Student: What is the target, and where does the binder sit?

Tutor: It is a DUF4760 domain-containing protein from Flavobacterium, possibly just one domain of it. The site is a largely helical surface with an adjoining loop. All structures and outcomes here come from a predictive model, so real binding may differ.

Student: The target sequence is: MFSNVSWSSYLTIVAFFVLAWYTYLIFRYYRKNVQDLFKNKIKYPYRKEEFSSGPFSEFKESFSTLEDAEELYNKILTVFTESDTGGLSKAAFKNYIRFILLEYTFVKQSAIRGKINTLAVLESAKYPELLLTSAEMDTLWEEEN

The starting minibinder is: SEEEKRRALELLNRIAENFLESMVDIRIALNRAGREAGSEEEREAVKRAKEAADAAVEAFLPPFFFLRPVVLQ

Predicted complex (target, then binder):
């Protein structure tokens, strides 16, 4: 009778609130687009004083590409912790990484790509359910998988 | 029952997988639109859409992580 219905009903109600929250955020980001330059986005509150740890300082890339590389690495670390804590499947985790990597075209085209792959594979060793090989990580950069 | 909990967890995992796969597809389409943009208005619209996609991922994950422990209770 209701083998799935009580959980489906609960999930439906929560999904409705999530959809309403999405709509609100989309309108809010649209209206706040101009202010992002001054405020710094809240999604990096623990790294607002980015002091160079310098894992990419050895590369001869532009300053903006080095800055993007450090930003990307920190996002990857966050994705690992969120995926492990939240129990994302490896498939979902890989799609989350792909989503993030697609924004960093200059890093993808730079010599830093290999270093990012190495660092991500090393980090994955801490999370057995999210373990990546070098080949796996490198394919995540590509739009076609 | 335990079977209901297991099926709910499988549903949650599939929802997350599908959502993030869709977000990848959206990001690919937005990257293509940005490369093809011919005006500053078009480039700004793509930028706003990318920011909205980032917000959608950030909004999706907290409720998903909340639901998983609830299902396990």
């Amino acid at each position: 009778m209701f083998s799935n219905v009580s959980w489906s009903s609960y999930l439906t109600i929560v999904a409705f609130f999530v959809l309403a929250w999405y709509t609100y955020l989309i309108f809010r980001y649209y209206r706040k687009n101009v202010q992002d330059l001054f405020k710094n986005k809240i999604k990096y509150p623990y790294r607002k004083e980015e002091f160079s740890s310098g894992p990419f300082s050895e590369f001869k890339e532009s300053f903006s590409t080095l800055e993007d590389a450090e930003e990307l690495y920190n996002k990857i670390l966050t994705v690992f912790t969120e995926s492990d804590t939240g129990g994302l499947s490896k498939a979902a985790f890989k799609n989350y990484i792909r989503f993030i990597l697609l924004e960093y075209t200059f890093v993808k085209q730079s010599a830093i790509r290999g270093k990012i792959n190495t660092l991500a594979v090393l980090e994955s060793a801490k999370y057995p359910e999210l373990l990546l090989t070098s080949a796996e990580m490198d394919t995540l950069w590509e739009e076609e998988n | 029952s335990e079977e209901e909990k297991r099926r709910a967890l499988e549903l949650l995992n599939r929802i997350a997988e599908n959502f993030l796969e869709s977000m990848v597809d959206i990001r690919i389409a937005l990257n293509r639109a940005g490369r093809e943009a011919g005006s500053e208005e078009e480039r700004e619209a793509v930028k706003r859409a990318k920011e909205a996609a980032d917000a959608a991922v950030e909004a999706f994950l907290p409720p998903f992580f909340f639901l998983r422990p609830v299902v396990l209770q």

How do they meet?

Tutor: The binder's first helix lies along the target from Ser89 to Glu103 and reaches Glu143. Its second helix shares that surface and also touches the loop at Gly87 and Leu88, and the target's N-terminal region.

Student: In the first trial, would you expect V70L to push affinity up or down?

Tutor: Neither direction, the predictions suggest. Binder Val70, in the second helix, rests against target Tyr10, and the slightly larger leucine does the same. The starting design remains the running best.

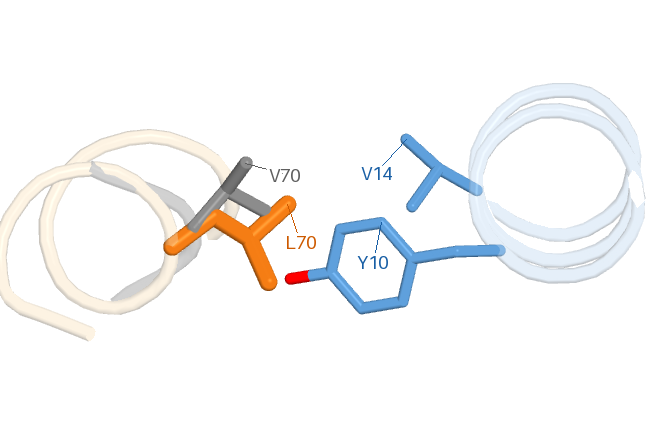
V70L near target Tyr10 and Val14, with the old side chain gray, the new one orange and target residues blue. These views use one predicted model apiece and draw its polar contacts as dashes; the discussion ignores those that don't recur across predictions.

Student: Is predicted binding diminished in the E21N variant?

Tutor: No, it is computed to be undiminished. Glu21, in the binder's first helix, only grazes target Asn95, and the neutral asparagine grazes Asn95 and Arg98. Such light contact probably matters little, and the change is not kept.

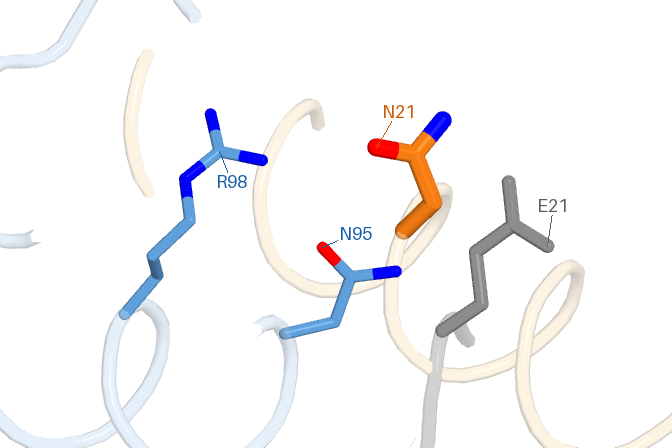
E21N beside target Asn95 and Arg98.

Student: Is it true that F66I would leave binding unaffected?

Tutor: Yes, essentially unaffected in the model. Neither hydrophobic side chain holds a steady target contact from this second-helix position. The binder shifts and its Asn13 meets target Ser89, but the running best stays.

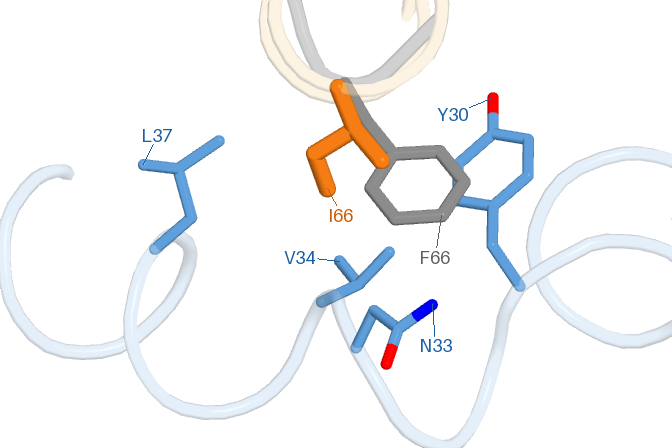
F66I with target Tyr30, Asn33, Val34 and Leu37.

Student: Frankly, is N31Y bad news for binding?

Tutor: Yes, predicted binding suffers badly. Asn31, in the binder's first helix, hydrogen-bonds to the backbone of target Leu102. With tyrosine, the binder has no reliable placement. The ring may be too bulky for a spot where a small amide fits, so Asn31 stays.

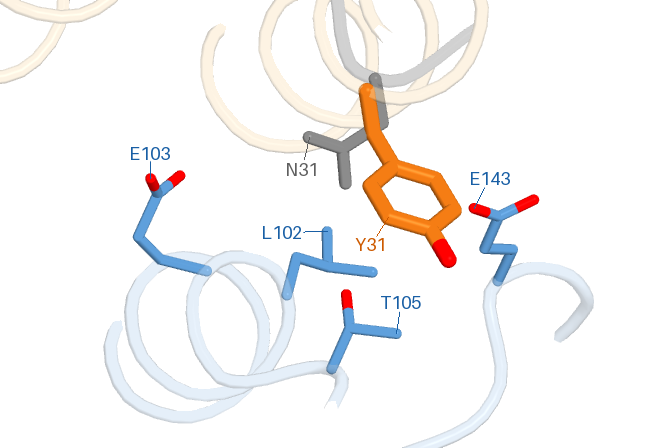
N31Y laid onto the earlier pose, near target Leu102, Glu103, Thr105 and Glu143.

Student: I'd welcome your opinion on whether V71I moves affinity up or down.

Tutor: Neither way, by prediction. Val71, near the binder's C-terminus, only brushes target Trp7. With isoleucine the pose moves and no lasting contact forms there. The running best is unchanged.

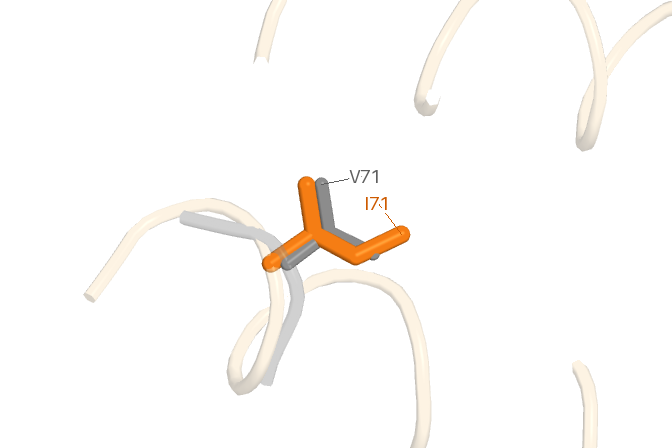
V71I, with no target residue close enough to draw.

Student: Is modelled binding diminished in R27V/R35I?

Tutor: Yes, it is predicted to be greatly diminished. In the binder's first helix, Arg27 lies against target Phe99, Leu102 and Glu103, hydrogen-bonds to the Phe99 backbone and forms a salt bridge with Glu103. Binder Arg35 pairs with target Glu143. The variant finds no dependable pose and is dropped. Short, branched side chains offer neither the reach nor the charge of arginine, but the blame cannot be divided between the changes.

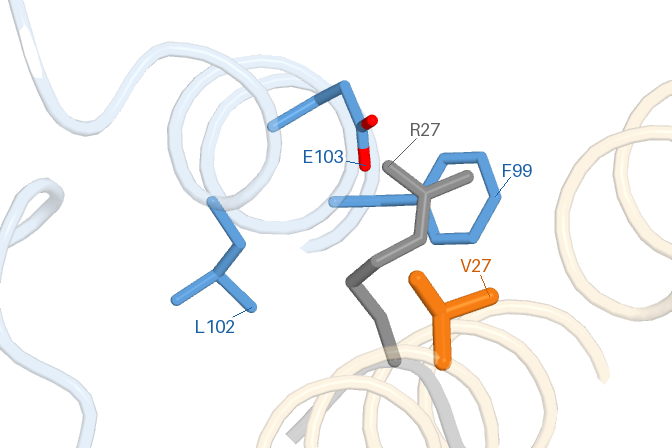
R27V laid onto the earlier pose, near target Phe99, Leu102 and Glu103.

Student: Would E51L leave binding unaffected?

Tutor: Yes, the prediction is about level. Glu51, in the binder's second helix, sits near the like-charged target Asp36. Leucine removes that possible repulsion, but in a shifted pose it only skims target Tyr29 and Asn33. It is not carried forward.

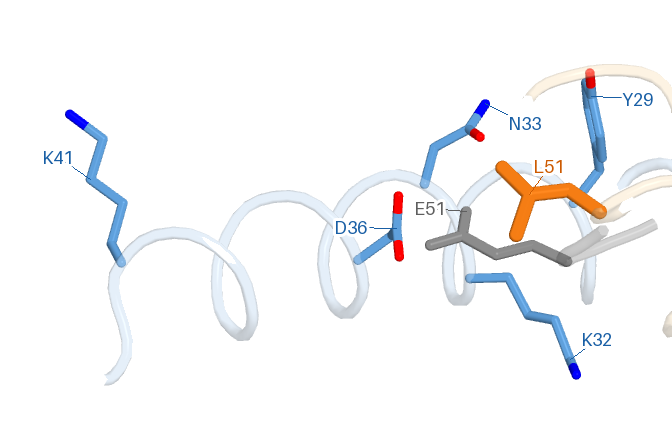
E51L with target Tyr29, Asn33 and Asp36.

Student: Real talk, is R27M bad news for binding?

Tutor: No, good news: predicted binding rises, and this becomes the running best. Methionine gives up the binder arginine's hydrogen bond and salt bridge, yet still lies against target Phe99, Leu102 and Glu103. The pose shifts, even bringing binder Asp54 near the like-charged Glu103. I infer that a long, flexible, nonpolar side chain suits this hydrophobic patch, perhaps because it avoids partly burying a charge.

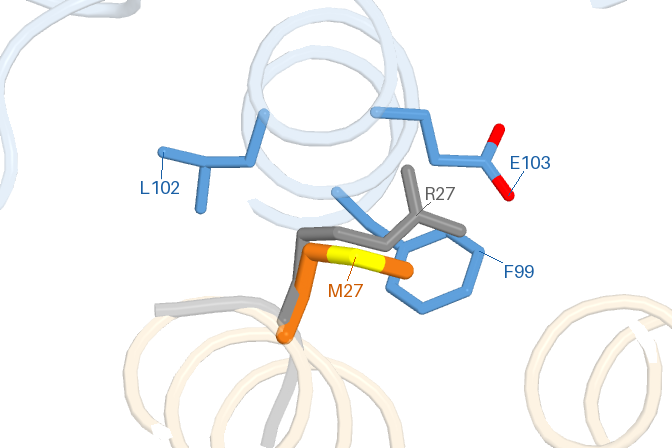
R27M against target Phe99, Leu102 and Glu103.

Student: Does A16Y/D54H push affinity up or down?

Tutor: Down, as computed. Ala16, in the binder's first helix, lightly touches target Leu88 and Ala92, while tyrosine makes no steady contact. In the second helix, histidine replaces the aspartate near target Glu103 and packs against Phe99 and Glu103. The pose moves, and binder Leu20 loses target Asn95. The bulky tyrosine may be disturbing the fit, but this trial cannot separate the changes. Neither is kept.

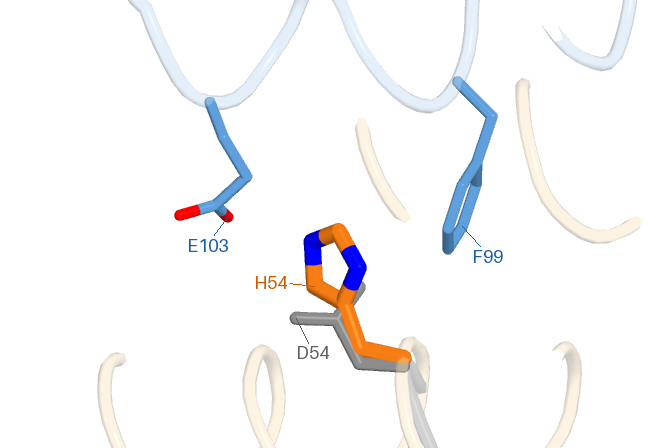
D54H, from A16Y/D54H, beside target Phe99 and Glu103.

Student: Is binding expected to diminish with E42T/R48Y?

Tutor: No, it holds about steady in the model. Binder Glu42 and Arg48, in the second helix, have no stable target contacts. Threonine adds none, and tyrosine just grazes target Asn33. A shift brings binder Phe66 onto target Val14, but the running best stands.

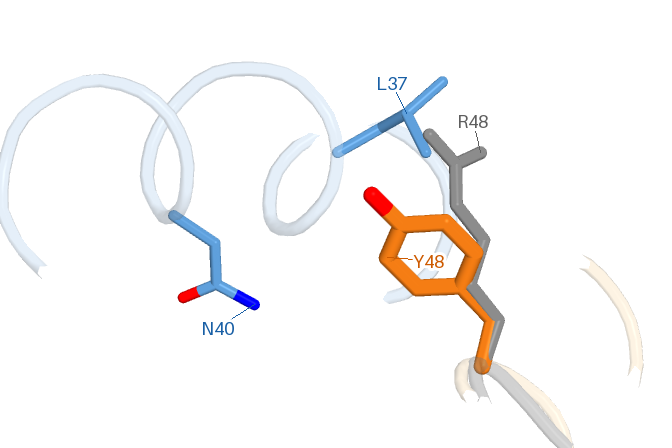
R48Y near target Leu37 and Asn40.

Student: Is it true that N13D would leave binding unaffected?

Tutor: No, predicted binding rises, so Asp13 joins Met27 in the running best. Asn13, in the binder's first helix, brushes target Gly87 and Ser89, and the similarly sized but charged aspartate brushes only Gly87. These contacts don't explain the gain.

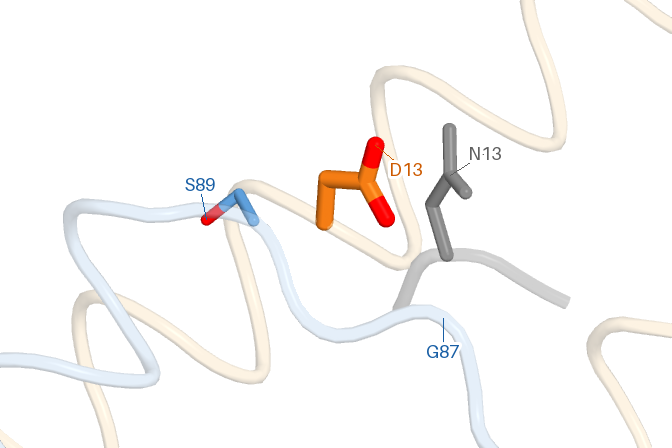
N13D near target Gly87 and Ser89.

Student: Plainly put, is V24F bad news for binding?

Tutor: Yes, modelled binding suffers heavily. Val24, in the binder's first helix, nestles against target Asn95, Arg98 and Phe99. Phenylalanine keeps Arg98 but otherwise reaches toward Leu102 and Glu143. Binder Glu17 trades its hydrogen bond to target Ser89 for a backbone one with Asn95. Binder Ala53 loses target Phe99, and binder Glu58 loses a salt bridge to target Arg28. The ring seems too large for this spot, so valine stays.

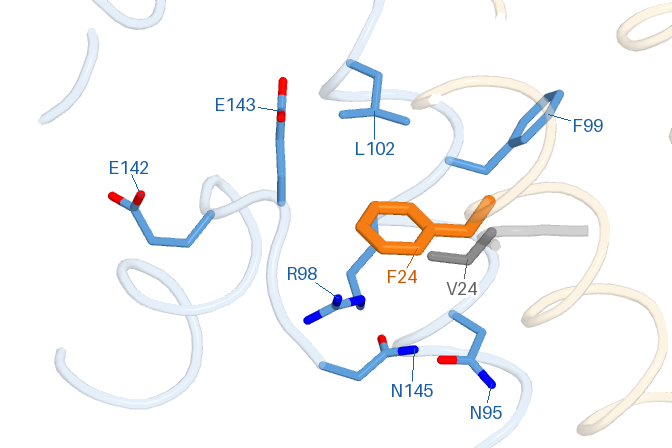
V24F among target Asn95, Arg98, Phe99, Leu102 and Glu143.

Student: What is your opinion of F65K: affinity up or down?

Tutor: Down, by prediction. Phe65, in the binder's second helix, covers target Glu82, Gly86 and Leu88. Lysine forms a salt bridge with Glu82 and a hydrogen bond to Thr85, and keeps Gly86, but leaves Leu88. Binder Phe66 also loses target Phe17, and the Glu58 salt bridge goes. Exposed polar contacts apparently don't repay the lost aromatic packing. Phe65 stays.

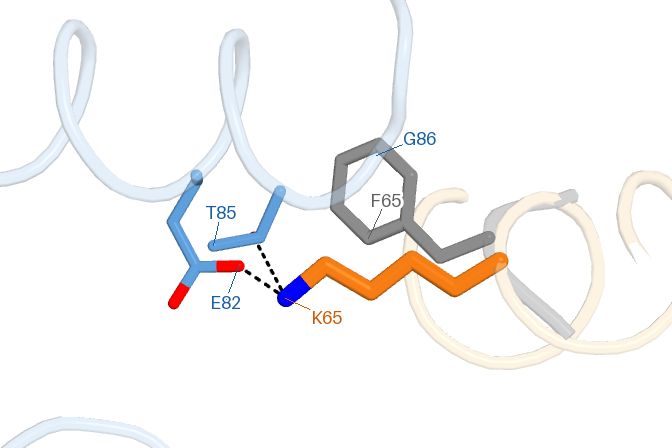
F65K with target Glu82, Thr85 and Gly86.

Student: Is predicted binding diminished in M23Y?

Tutor: Yes, the computed drop is large. Met23, in the binder's first helix, packs against target Phe99, and the tyrosine variant has no trustworthy pose. A rigid ring probably cannot fit where flexible methionine does. The change is discarded.

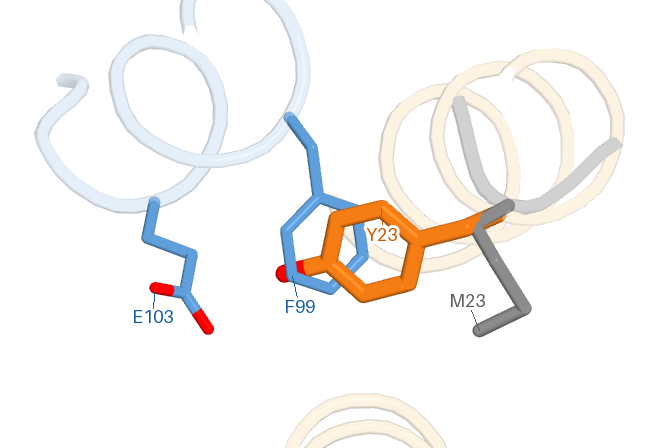
M23Y laid onto the earlier pose, near target Phe99 and Glu103.

Student: Is it true that N31L/V71A would leave binding unaffected?

Tutor: No, binding is expected to drop. Leucine still touches target Leu102 but cannot make binder Asn31's hydrogen bond to its backbone. Binder Val71, by now resting on target Tyr10, loses that contact as alanine, and the Glu58 salt bridge disappears. The missing hydrogen bond would fit the N31Y result, though either change could be responsible. Neither is kept.

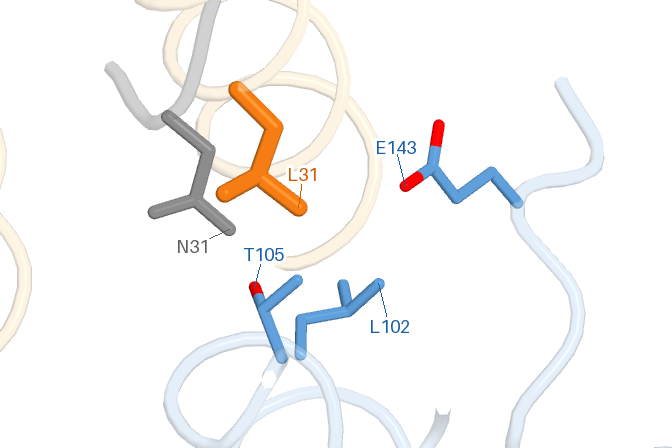
N31L near target Leu102, Thr105 and Glu143.

Student: Frankly, is L67D/V70L bad news for binding?

Tutor: Yes, predicted binding falls steeply. Late in the binder's second helix, Leu67 lies on target Val14 and Val70 on target Tyr10, and neither replacement holds a contact. As the pose shifts, binder Glu17, Glu58 and Ala59 lose target Ala91, Arg28 and Tyr22, respectively. V70L alone was neutral in the starting design, so I suspect the charge placed against a hydrophobic surface. The running best stands.

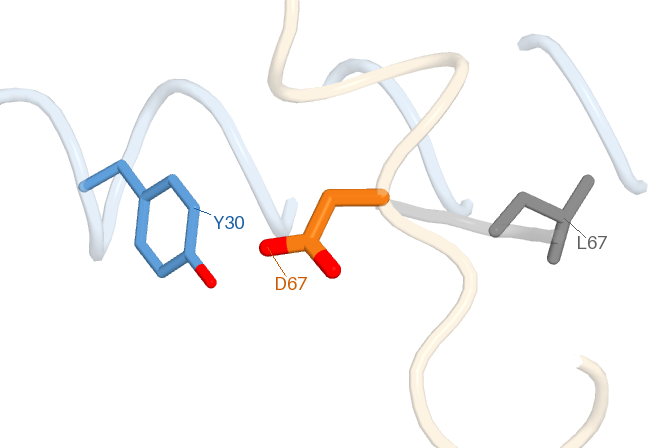
L67D near target Tyr30.

Student: Would you expect D54H/P63I to push affinity up or down?

Tutor: Up, in the prediction, making this the running best. Histidine again replaces the binder's acid near target Glu103 and packs against Phe99 and Glu103. Binder Pro63, in the second helix, lies on target Val18 and Trp21, whereas isoleucine makes no steady contact.

In the shifted pose, binder Leu61 gains target Leu88, and binder Glu17 gains a backbone hydrogen bond with target Asn95. Binder Glu58, Pro62 and Phe66 lose target Arg28, Trp21 and Phe17, respectively. Relieving charge repulsion may help, as may removing a proline from a helix. But D54H also appeared in a losing pair, and neither change is tested alone.

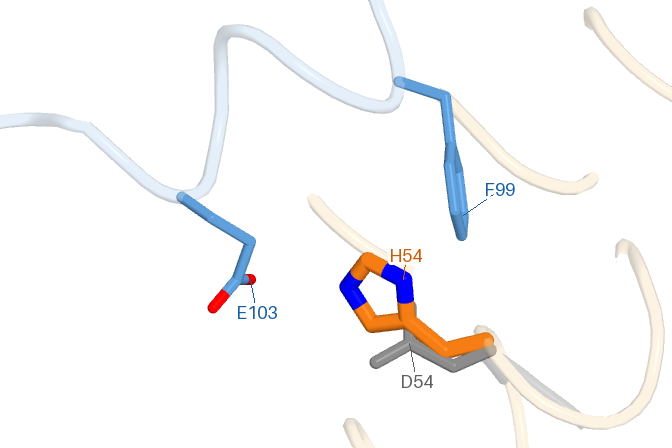
D54H, from D54H/P63I, beside target Phe99 and Glu103.

Student: Which design is best overall?

Tutor: The one carrying N13D/R27M/D54H/P63I, which is predicted to bind far better than the start, with a confidently modelled interface.

Its sequence is: SEEEKRRALELLDRIAENFLESMVDIMIALNRAGREAGSEEEREAVKRAKEAAHAAVEAFLPIFFFLRPVVLQ

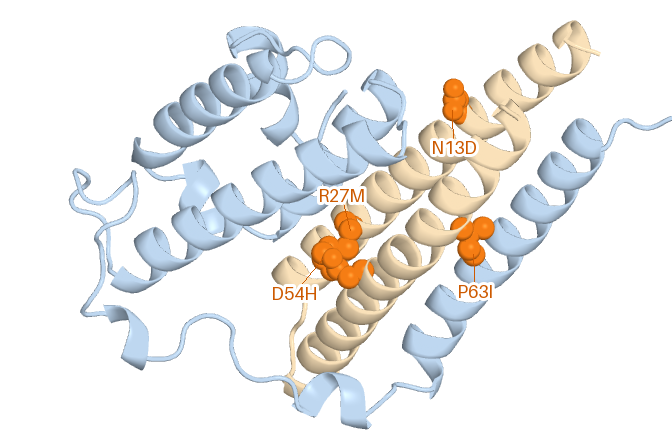
The final complex, with the target pale blue, the binder pale orange and the changed side chains as orange spheres.

Student: So what does this target want from a binder?

Tutor: The predictions favor hydrophobic cover over target Tyr96, Phe99 and Leu102, supplied by binder Leu20, Met23, Val24, Met27, Ile28, Ala53 and Val57. Positions 23 and 27 suit flexible methionine, and 24 a compact side chain. Binder Leu61, Phe64 and Phe65 cover target Leu88, with an aromatic ring favored over lysine at 65.

Polar contacts border this core: binder Glu17 with target Ser89, Asn31 with the Leu102 backbone, Arg35 with Glu143, and Arg68 with the Gly87 backbone. Aspartate is favored at binder position 13, for unclear reasons, and His54 together with Ile63.

Avoid large rings at binder positions 23, 24 and 31, and probably an acid at 67. Above all, the predictions caution against giving up well-fitted hydrophobic packing to gain a salt bridge.